# A helical minibinder against a DUF2513 protein

The target is a DUF2513 domain-containing protein from Bacteroidota, and the binder is an 87-residue minibinder.

Target sequence: MERKKITLIELPELEAEILQLCIFPEAFESIVDEVLTEKKESVIADAVKNLLHYKLLIAANHQNSMSWIYDSDKMRESSFKATADGVEWMEANGQV

Starting design: SLQAIRNLEKLIRKLERYKARDKRKLRLYKKYLKMARAMRAAAPSEEIEKLVRELENEIEFLKEKIELKKDFIAKLKARLAAMRAAA

Here is the predicted structure of the unmutated complex.
């Protein structure tokens, strides 16, 4: 059995939940709505940034071929999708 | 294990909820498109043409996403049934 080092990353519950939400591309607005919590939008934005940093998530605009949005001011205009590494993380950690 | 079955059940319920949300958005955007097309017919402009095209694009994106979620949920339900049979 082989396991990539990426699958050993320990994600907070919020980050794992967001990653699972984004198996298919989801707008930031949808992520905020579906995390049924009292957490502020900024906390959710920070969680998305961490997932982008680990490359478990990538910005994915459905209307253009440039799928990376690194500017946090543009986060509200963006959609996000789990990367192959993100899917592997979820499989290894029993989330899918 | 029984925990794995419960986890898969929870995932299926989450995906059904996400799909239902997409379907609600699809219905709303279809209403907006109908209104936007009526506005275009009454008073054509570049602004209304852009709005119509944006709504059309969003509707097609939602349709594709709903279908993908439907197919994935079906696969997960088949996996759940197999796990239950083996338990």
């Amino acid at each position: 059995m082989e396991r990539k080092k990426i699958t050993l990353i320990e994600l907070p519950e919020l980050e794992a939940e967001i990653l699972q939400l984004c198996i298919f591309p989801e707008a930031f607005e949808s992520i905020v709505d579906e995390v049924l919590t009292e957490k502020k939008e900024s906390v959710i934005a920070d969680a998305v940034k961490n997932l982008l940093h680990y490359k478990l998530l990538i910005a994915a605009n459905h209307q253009n071929s440039m799928s990376w949005i690194y500017d946090s001011d543009k986060m509200r205009e963006s959609s996000f999708k789990a990367t192959a590494d993100g899917v592997e993380w979820m499989e290894a950690n029993g989330q899918v | 294990s029984l925990q794995a079955i419960r986890n898969l059940e929870k995932l299926i319920r989450k995906l059904e909820r996400y799909k239902a949300r997409d379907k609600r958005k699809l219905r709303l955007y279809k209403k907006y498109l109908k209104m936007a097309r009526a506005m275009r017919a009454a008073a054509p402009s570049e602004e209304i043409e852009k709005l119509v095209r944006e709504l059309e694009n969003e509707i097609e994106f939602l349709k594709e996403k709903i279908e993908l979620k439907k197919d994935f949920i079906a696969k997960l339900k088949a996996r759940l049934a197999a796990m239950r049979a083996a338990a």

All structures and outcomes here are computed, with each replacement judged from a predicted interface rather than measured.

The starting design lays two helices against the target. On the first, L11 rests against target Q20 and K14 hydrogen-bonds to it. Y18 lies against target L21 and E34, while R17 forms a salt bridge with target E34, and R21 with target D33 and E34. D22 sits near the like charge of target E26.

On the second helix, L68, K69 and F72 gather around F24 in a target loop, with F72 also meeting target I23. K65 and K69 pair with target E26, and K65 hydrogen-bonds to the backbone of target P25. E58 and F61 contact target H62.

## K65R/R79A

If K65R/R79A is applied to the binder, predicted binding goes down sharply. Beforehand, K65 holds target P25 and E26, and R79 only grazes target V96. The variant cannot be placed reliably on the target, and this pairing does not separate the effects of its replacements.

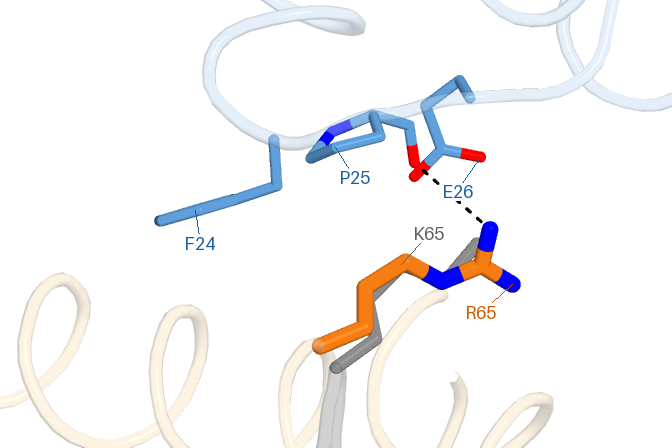
K65R beside target F24, P25 and E26, with the old side chain gray, the new one orange and target residues blue. Each close-up shows one of several predicted models, with close polar atoms joined by dashes; the discussion ignores those that don't recur across predictions.

## F72L

Against the target, the F72L variant is predicted to perform far worse than the starting design. The F72 ring covers target I23 and F24, and with leucine no dependable binding arrangement emerges. Since leucine is also hydrophobic, the ring's size or flat shape probably matters.

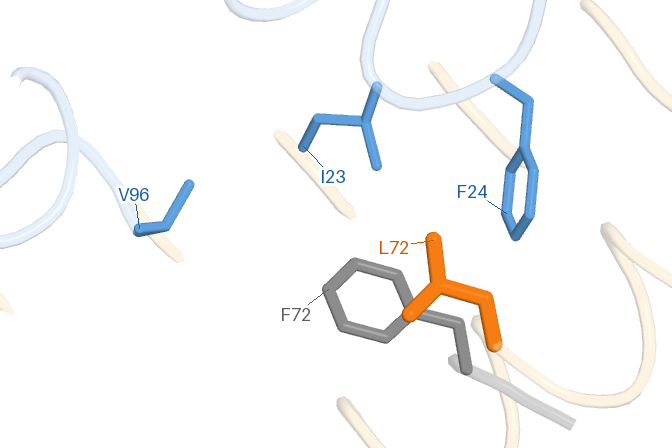
F72L with target I23, F24 and V96.

## L68G

If we introduce L68G, we can expect tighter binding. Leucine presses against target F24, whereas glycine hardly reaches it. The contacts alone do not explain the gain, though removing the side chain may ease crowding around that ring. This variant becomes the working design, on which further replacements are made.

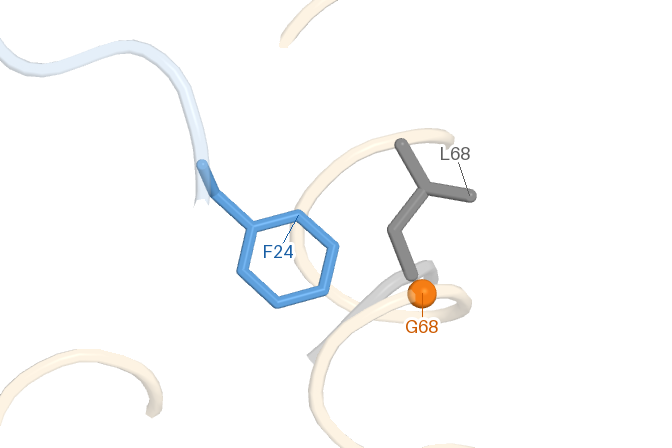
L68G beside target F24.

## K14A/R17M

Applying K14A/R17M lowers predicted binding. Alanine gives up the hydrogen bond from K14 to target Q20, and methionine finds no lasting contact in place of the R17 salt bridge to target E34. Either polar loss could be responsible, and neither replacement is kept.

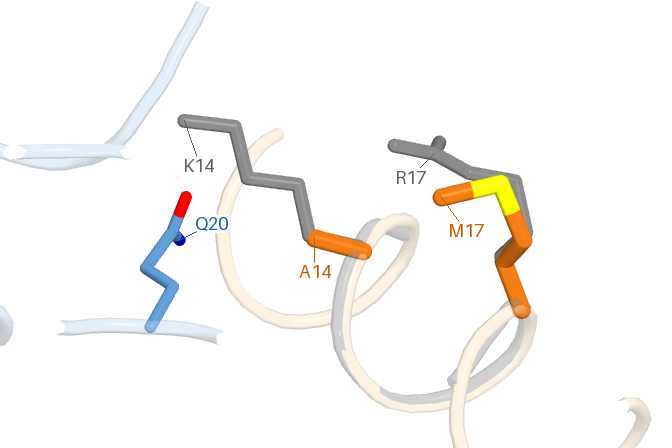
K14A/R17M near target Q20, with the old binder laid onto the new pose.

## L11F/R21A

The L11F/R21A variant is predicted to outperform the working design. Where leucine meets target Q20, phenylalanine also reaches the hydrophobic side chains of target I23 and V96. A21 rests against target E34, giving up arginine's salt bridges to target D33 and E34. Elsewhere, R17 gains contact with target L36 and a hydrogen bond to the backbone of target E34, and K25 hydrogen-bonds to target S30.

Broader nonpolar coverage at position 11 is a plausible contributor, but neither replacement is isolated here. Both are carried forward alongside L68G.

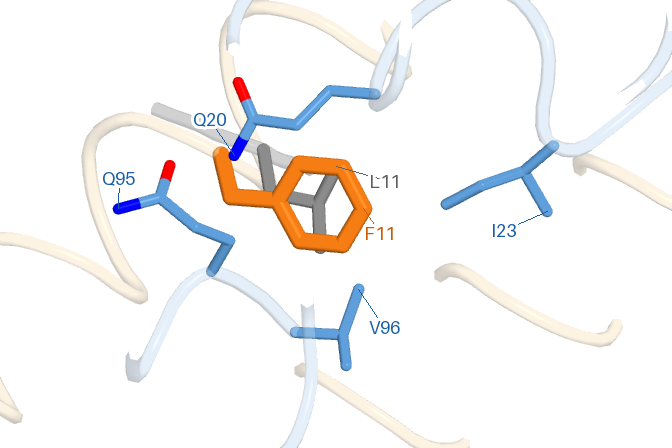
L11F among target Q20, I23, Q95 and V96.

## K65R with L11F/R21A/L68G in place

If we introduce K65R, much looser binding is expected. Lysine lies against target F24, hydrogen-bonds to the backbone of target P25 and pairs with target E26. Arginine preserves the charge, yet leaves the binder's placement uncertain. The loop seems to prefer lysine's compact amino group to the broader guanidinium.

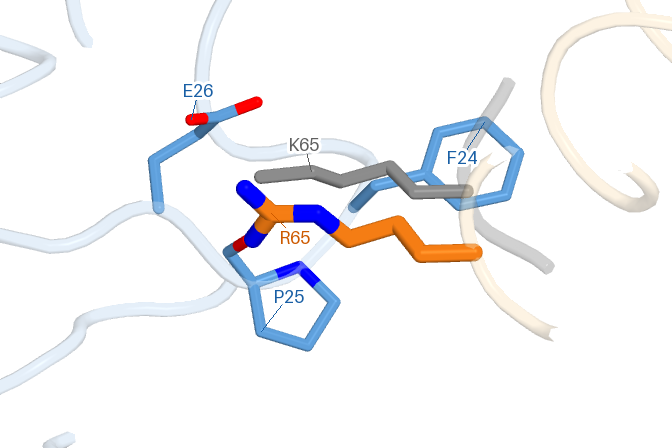
K65R at target F24, P25 and E26.

## F11Q

If F11Q is applied, modelled binding falls steeply. Glutamine stays against target Q20 and hydrogen-bonds to target Q95, but lets go of target I23 and V96. K14 also loses its hydrogen bond to target Q20. A new salt bridge from R17 to target E17 and contact between F72 and target V96 do not compensate, suggesting that a polar amide is a poor substitute for the nonpolar ring.

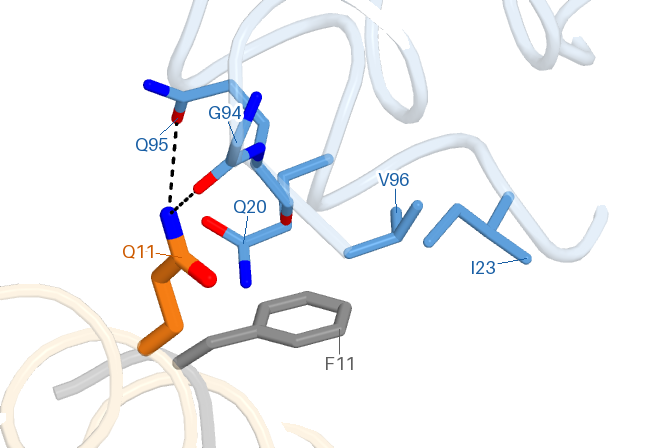
F11Q with target Q20, I23, G94, Q95 and V96.

## K65R/F72L

Against the target, K65R/F72L is computed to perform far worse than the working design. The original side chains together span target I23 through E26, and the variant has no trustworthy docked structure. Each replacement is unfavorable alone, and neither rescues the other.

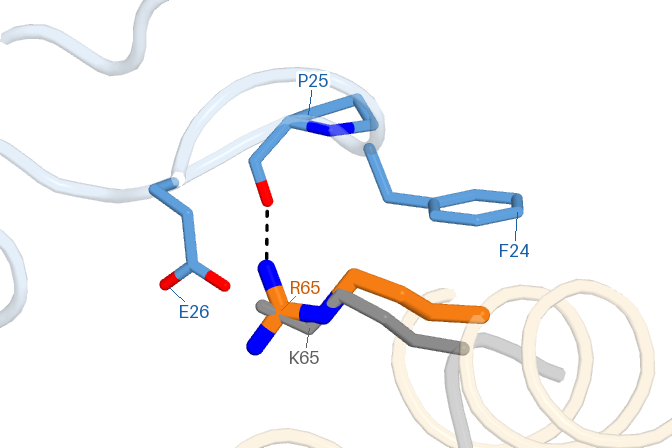
The K65R replacement near target F24, P25 and E26.

## F11M/R79T

With F11M/R79T, the prediction is much looser binding. Methionine retains target Q20 and I23 but loses target V96, while threonine drops the hydrogen bond that R79 makes to that valine's backbone in the working design. The contacts from A21 to target E34 and from K25 to target S30 also disappear. Releasing the end of the target chain may explain the decline, though the cost cannot be assigned to either replacement alone.

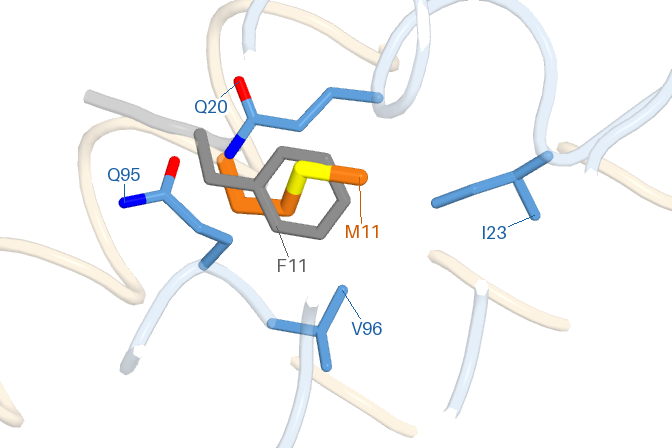
F11M among target Q20, I23, Q95 and V96.

## Y18R

If Y18R is applied to the binder, predicted binding goes down. Arginine forms salt bridges with target E26 and E34 but abandons tyrosine's contact with target L21. K14 trades its hydrogen bond to target Q20 for a salt bridge with target E17, and E58 gains a hydrogen bond to target Q63. R17 loses its hold on target L36 and the backbone of target E34. Aromatic coverage appears to be worth more here than added charge pairs, which must compete with water.

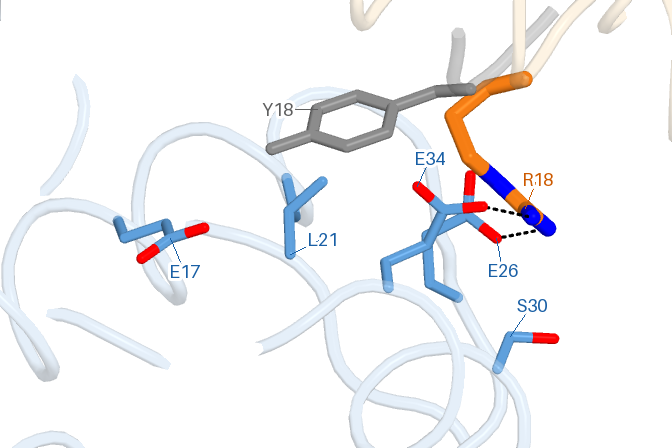
Y18R with target E17, L21, E26, S30 and E34.

## E54D

The E54D variant is predicted to perform on par with the working design. Glutamate only brushes target Q63, and the shorter aspartate keeps the charge without any persistent contact. There seems to be little to lose at this edge of the interface, and E54 stays.

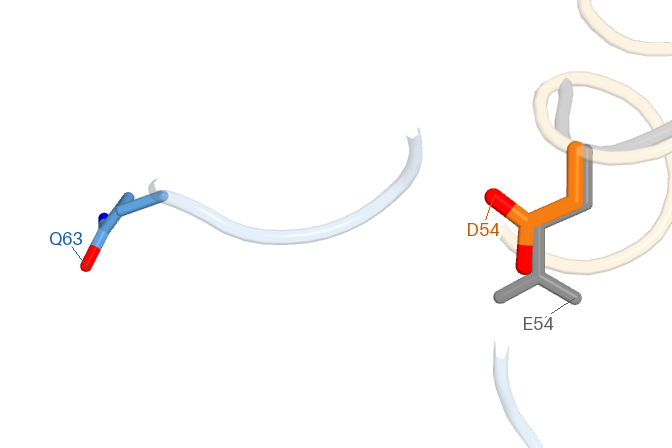
E54D near target Q63.

## K69D

If we introduce K69D, we can expect far looser binding. Lysine lies along target F24 and pairs with target E26, whereas the aspartate variant yields no reliable complex. A short acidic side chain would probably sacrifice the packing and turn attraction into repulsion.

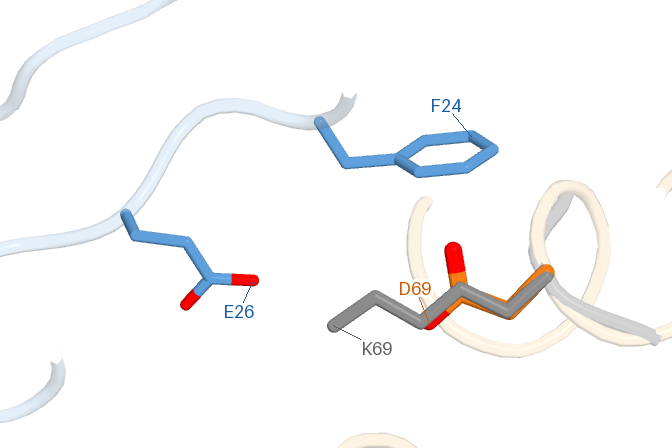
K69D beside target F24 and E26, with the variant laid onto the earlier design's pose.

## N7H

Applying N7H reduces computed binding. Asparagine scarcely meets target G94, while histidine hydrogen-bonds to its backbone and settles against target G94 and Q95. However, A21 loses contact with target E34, and F61 with target H62. The local gain may come at the price of a poorer fit elsewhere.

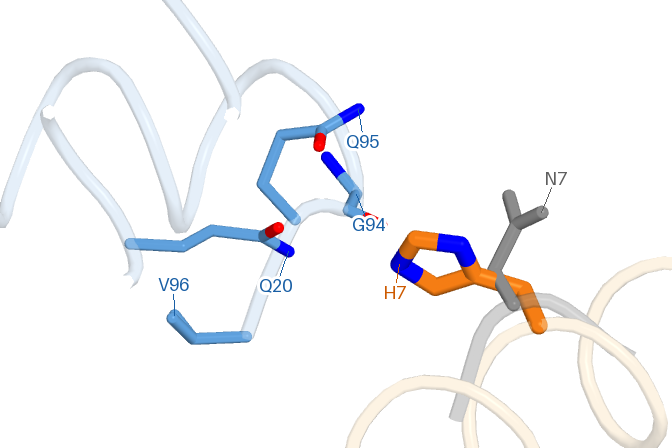
N7H with target Q20, G94, Q95 and V96.

## D22Y/G68M

Against the target, D22Y/G68M is predicted to fare far worse than the working design. Tyrosine removes a negative charge near target E26, and methionine restores bulk where glycine just skims target F24. Renewed crowding would fit the L68G result, but the binder's position is unresolved and tyrosine could equally be responsible.

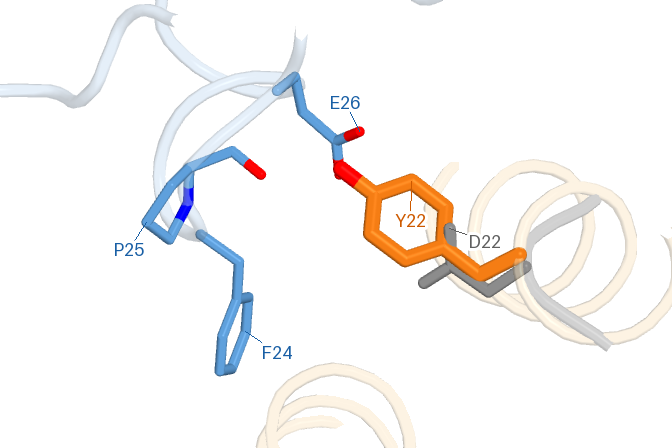
D22Y near target F24, P25 and E26, with the variant laid onto the earlier design's pose.

## Y18W

If we introduce Y18W, the prediction is tighter binding. Tryptophan keeps tyrosine's contacts with target L21 and E34 and extends to target E17 and Q20, although A21 parts from target E34. The larger indole probably covers this helical surface more fully, lying against leucine and the carbon stems of the polar side chains. Y18W joins the working design.

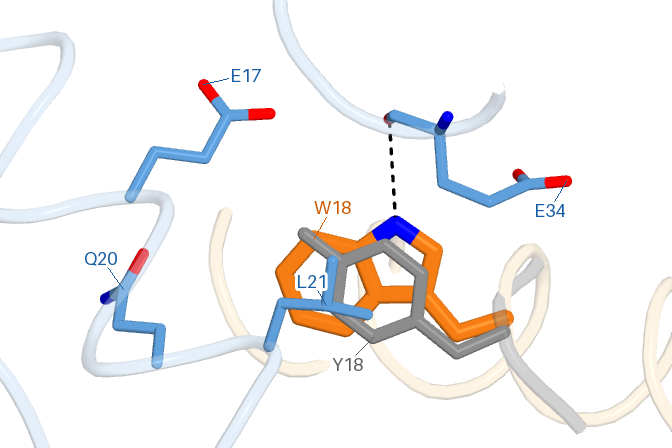
Y18W among target E17, Q20, L21 and E34.

## K65R with Y18W added

If K65R is applied to this working design, predicted binding goes down. Arginine retains lysine's interactions with target F24, P25 and E26 and adds packing against the glutamate, so the local contacts do not explain the decline. Farther along the helix, R79 loses its hydrogen bond to the backbone of target V96, hinting that accommodating arginine shifts the binder.

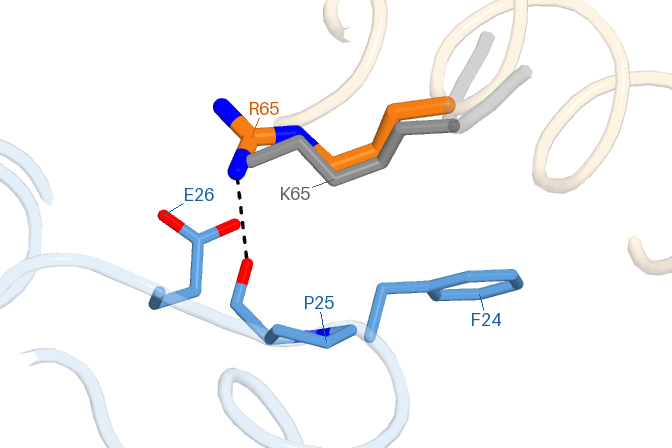
K65R alongside target F24, P25 and E26.

## K10I

The K10I variant is computed to perform about as well as the working design. Lysine has only a glancing contact with target E13, and isoleucine has no consistent partner. The charge appears to contribute little, and K10 is retained.

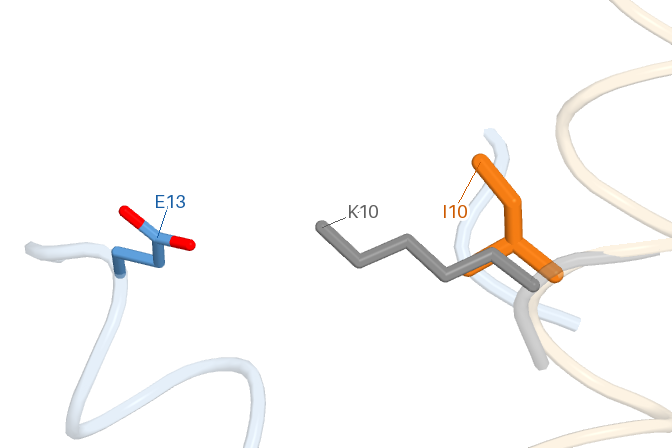
K10I near target E13.

## K69H

With K69H, looser binding is expected. Histidine still lies against target F24, but the salt bridge to target E26 is lost, as is the hydrogen bond from R79 to the backbone of target V96. Histidine is shorter and mostly neutral, so this result, like K69D, points to a need for positive charge with enough reach.

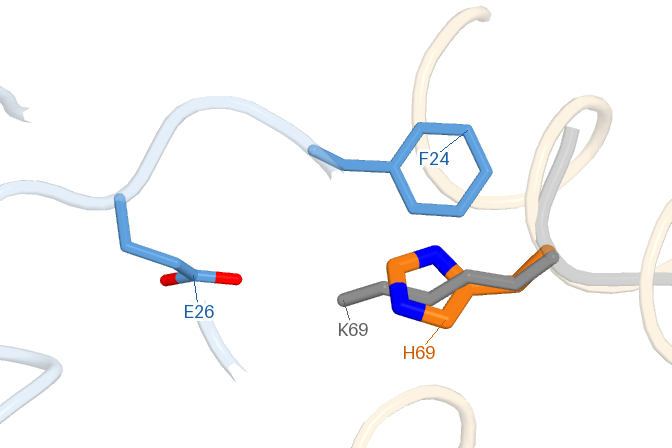
K69H beside target F24 and E26.

## F11H

If F11H is applied, modelled binding drops. Histidine preserves contact with target Q20 and V96 but loses target I23. A smaller, more polar ring apparently cannot cover this patch as phenylalanine does.

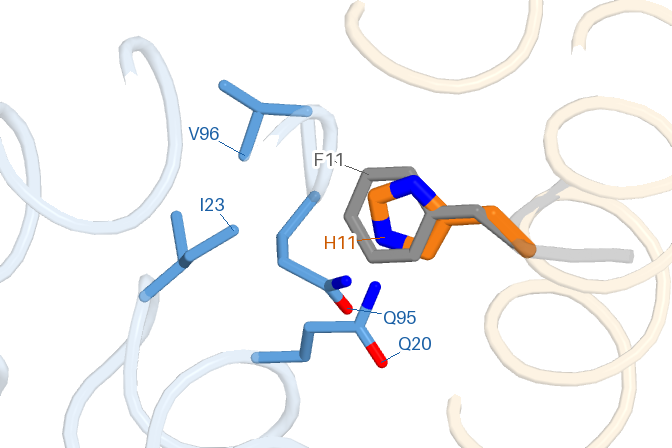
F11H among target Q20, I23, Q95 and V96.

## L11F/Y18W/R21A/L68G and what the target favors

The best design of the series carries L11F/Y18W/R21A/L68G. Its interface is modelled with confidence, and it is predicted to bind far better than the starting design.

Final design: SLQAIRNLEKFIRKLERWKAADKRKLRLYKKYLKMARAMRAAAPSEEIEKLVRELENEIEFLKEKIEGKKDFIAKLKARLAAMRAAA

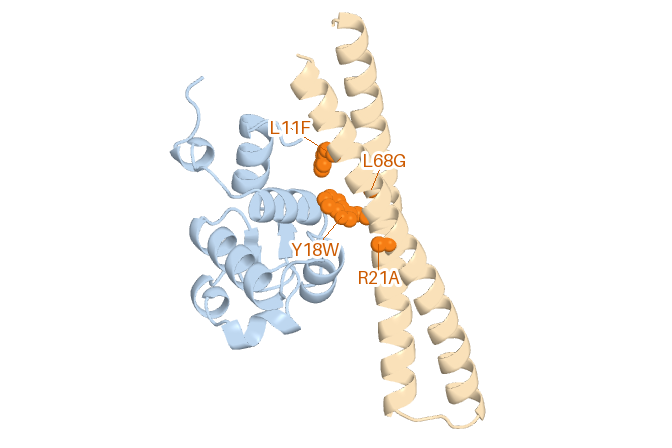
The whole final complex, with the target pale blue, the binder pale orange and the side chains that differ from the start as orange spheres.

The predictions favor aromatic side chains fitted to the target's nonpolar surfaces: F11 across target Q20, I23 and V96, W18 over target L21 and its neighbors, and F72 against target I23 and F24. They also favor lysines at binder positions 65 and 69, whose carbon chains lie along target F24 while their charged tips pair with target E26. Glycine is preferred to leucine at position 68, and alanine at 21 is supported only in company with F11.

Polar contacts from K14 to target E17 and Q20, and from R79 to the backbone of target V96, look worth preserving, although neither binder residue is replaced alone. Binder positions 10 and 54 tolerate the replacements tried. The predictions argue against smaller or more polar substitutes for the aromatic residues, arginine at 65, loss of positive charge at 69 and histidine at 7, even where a replacement makes new contacts of its own.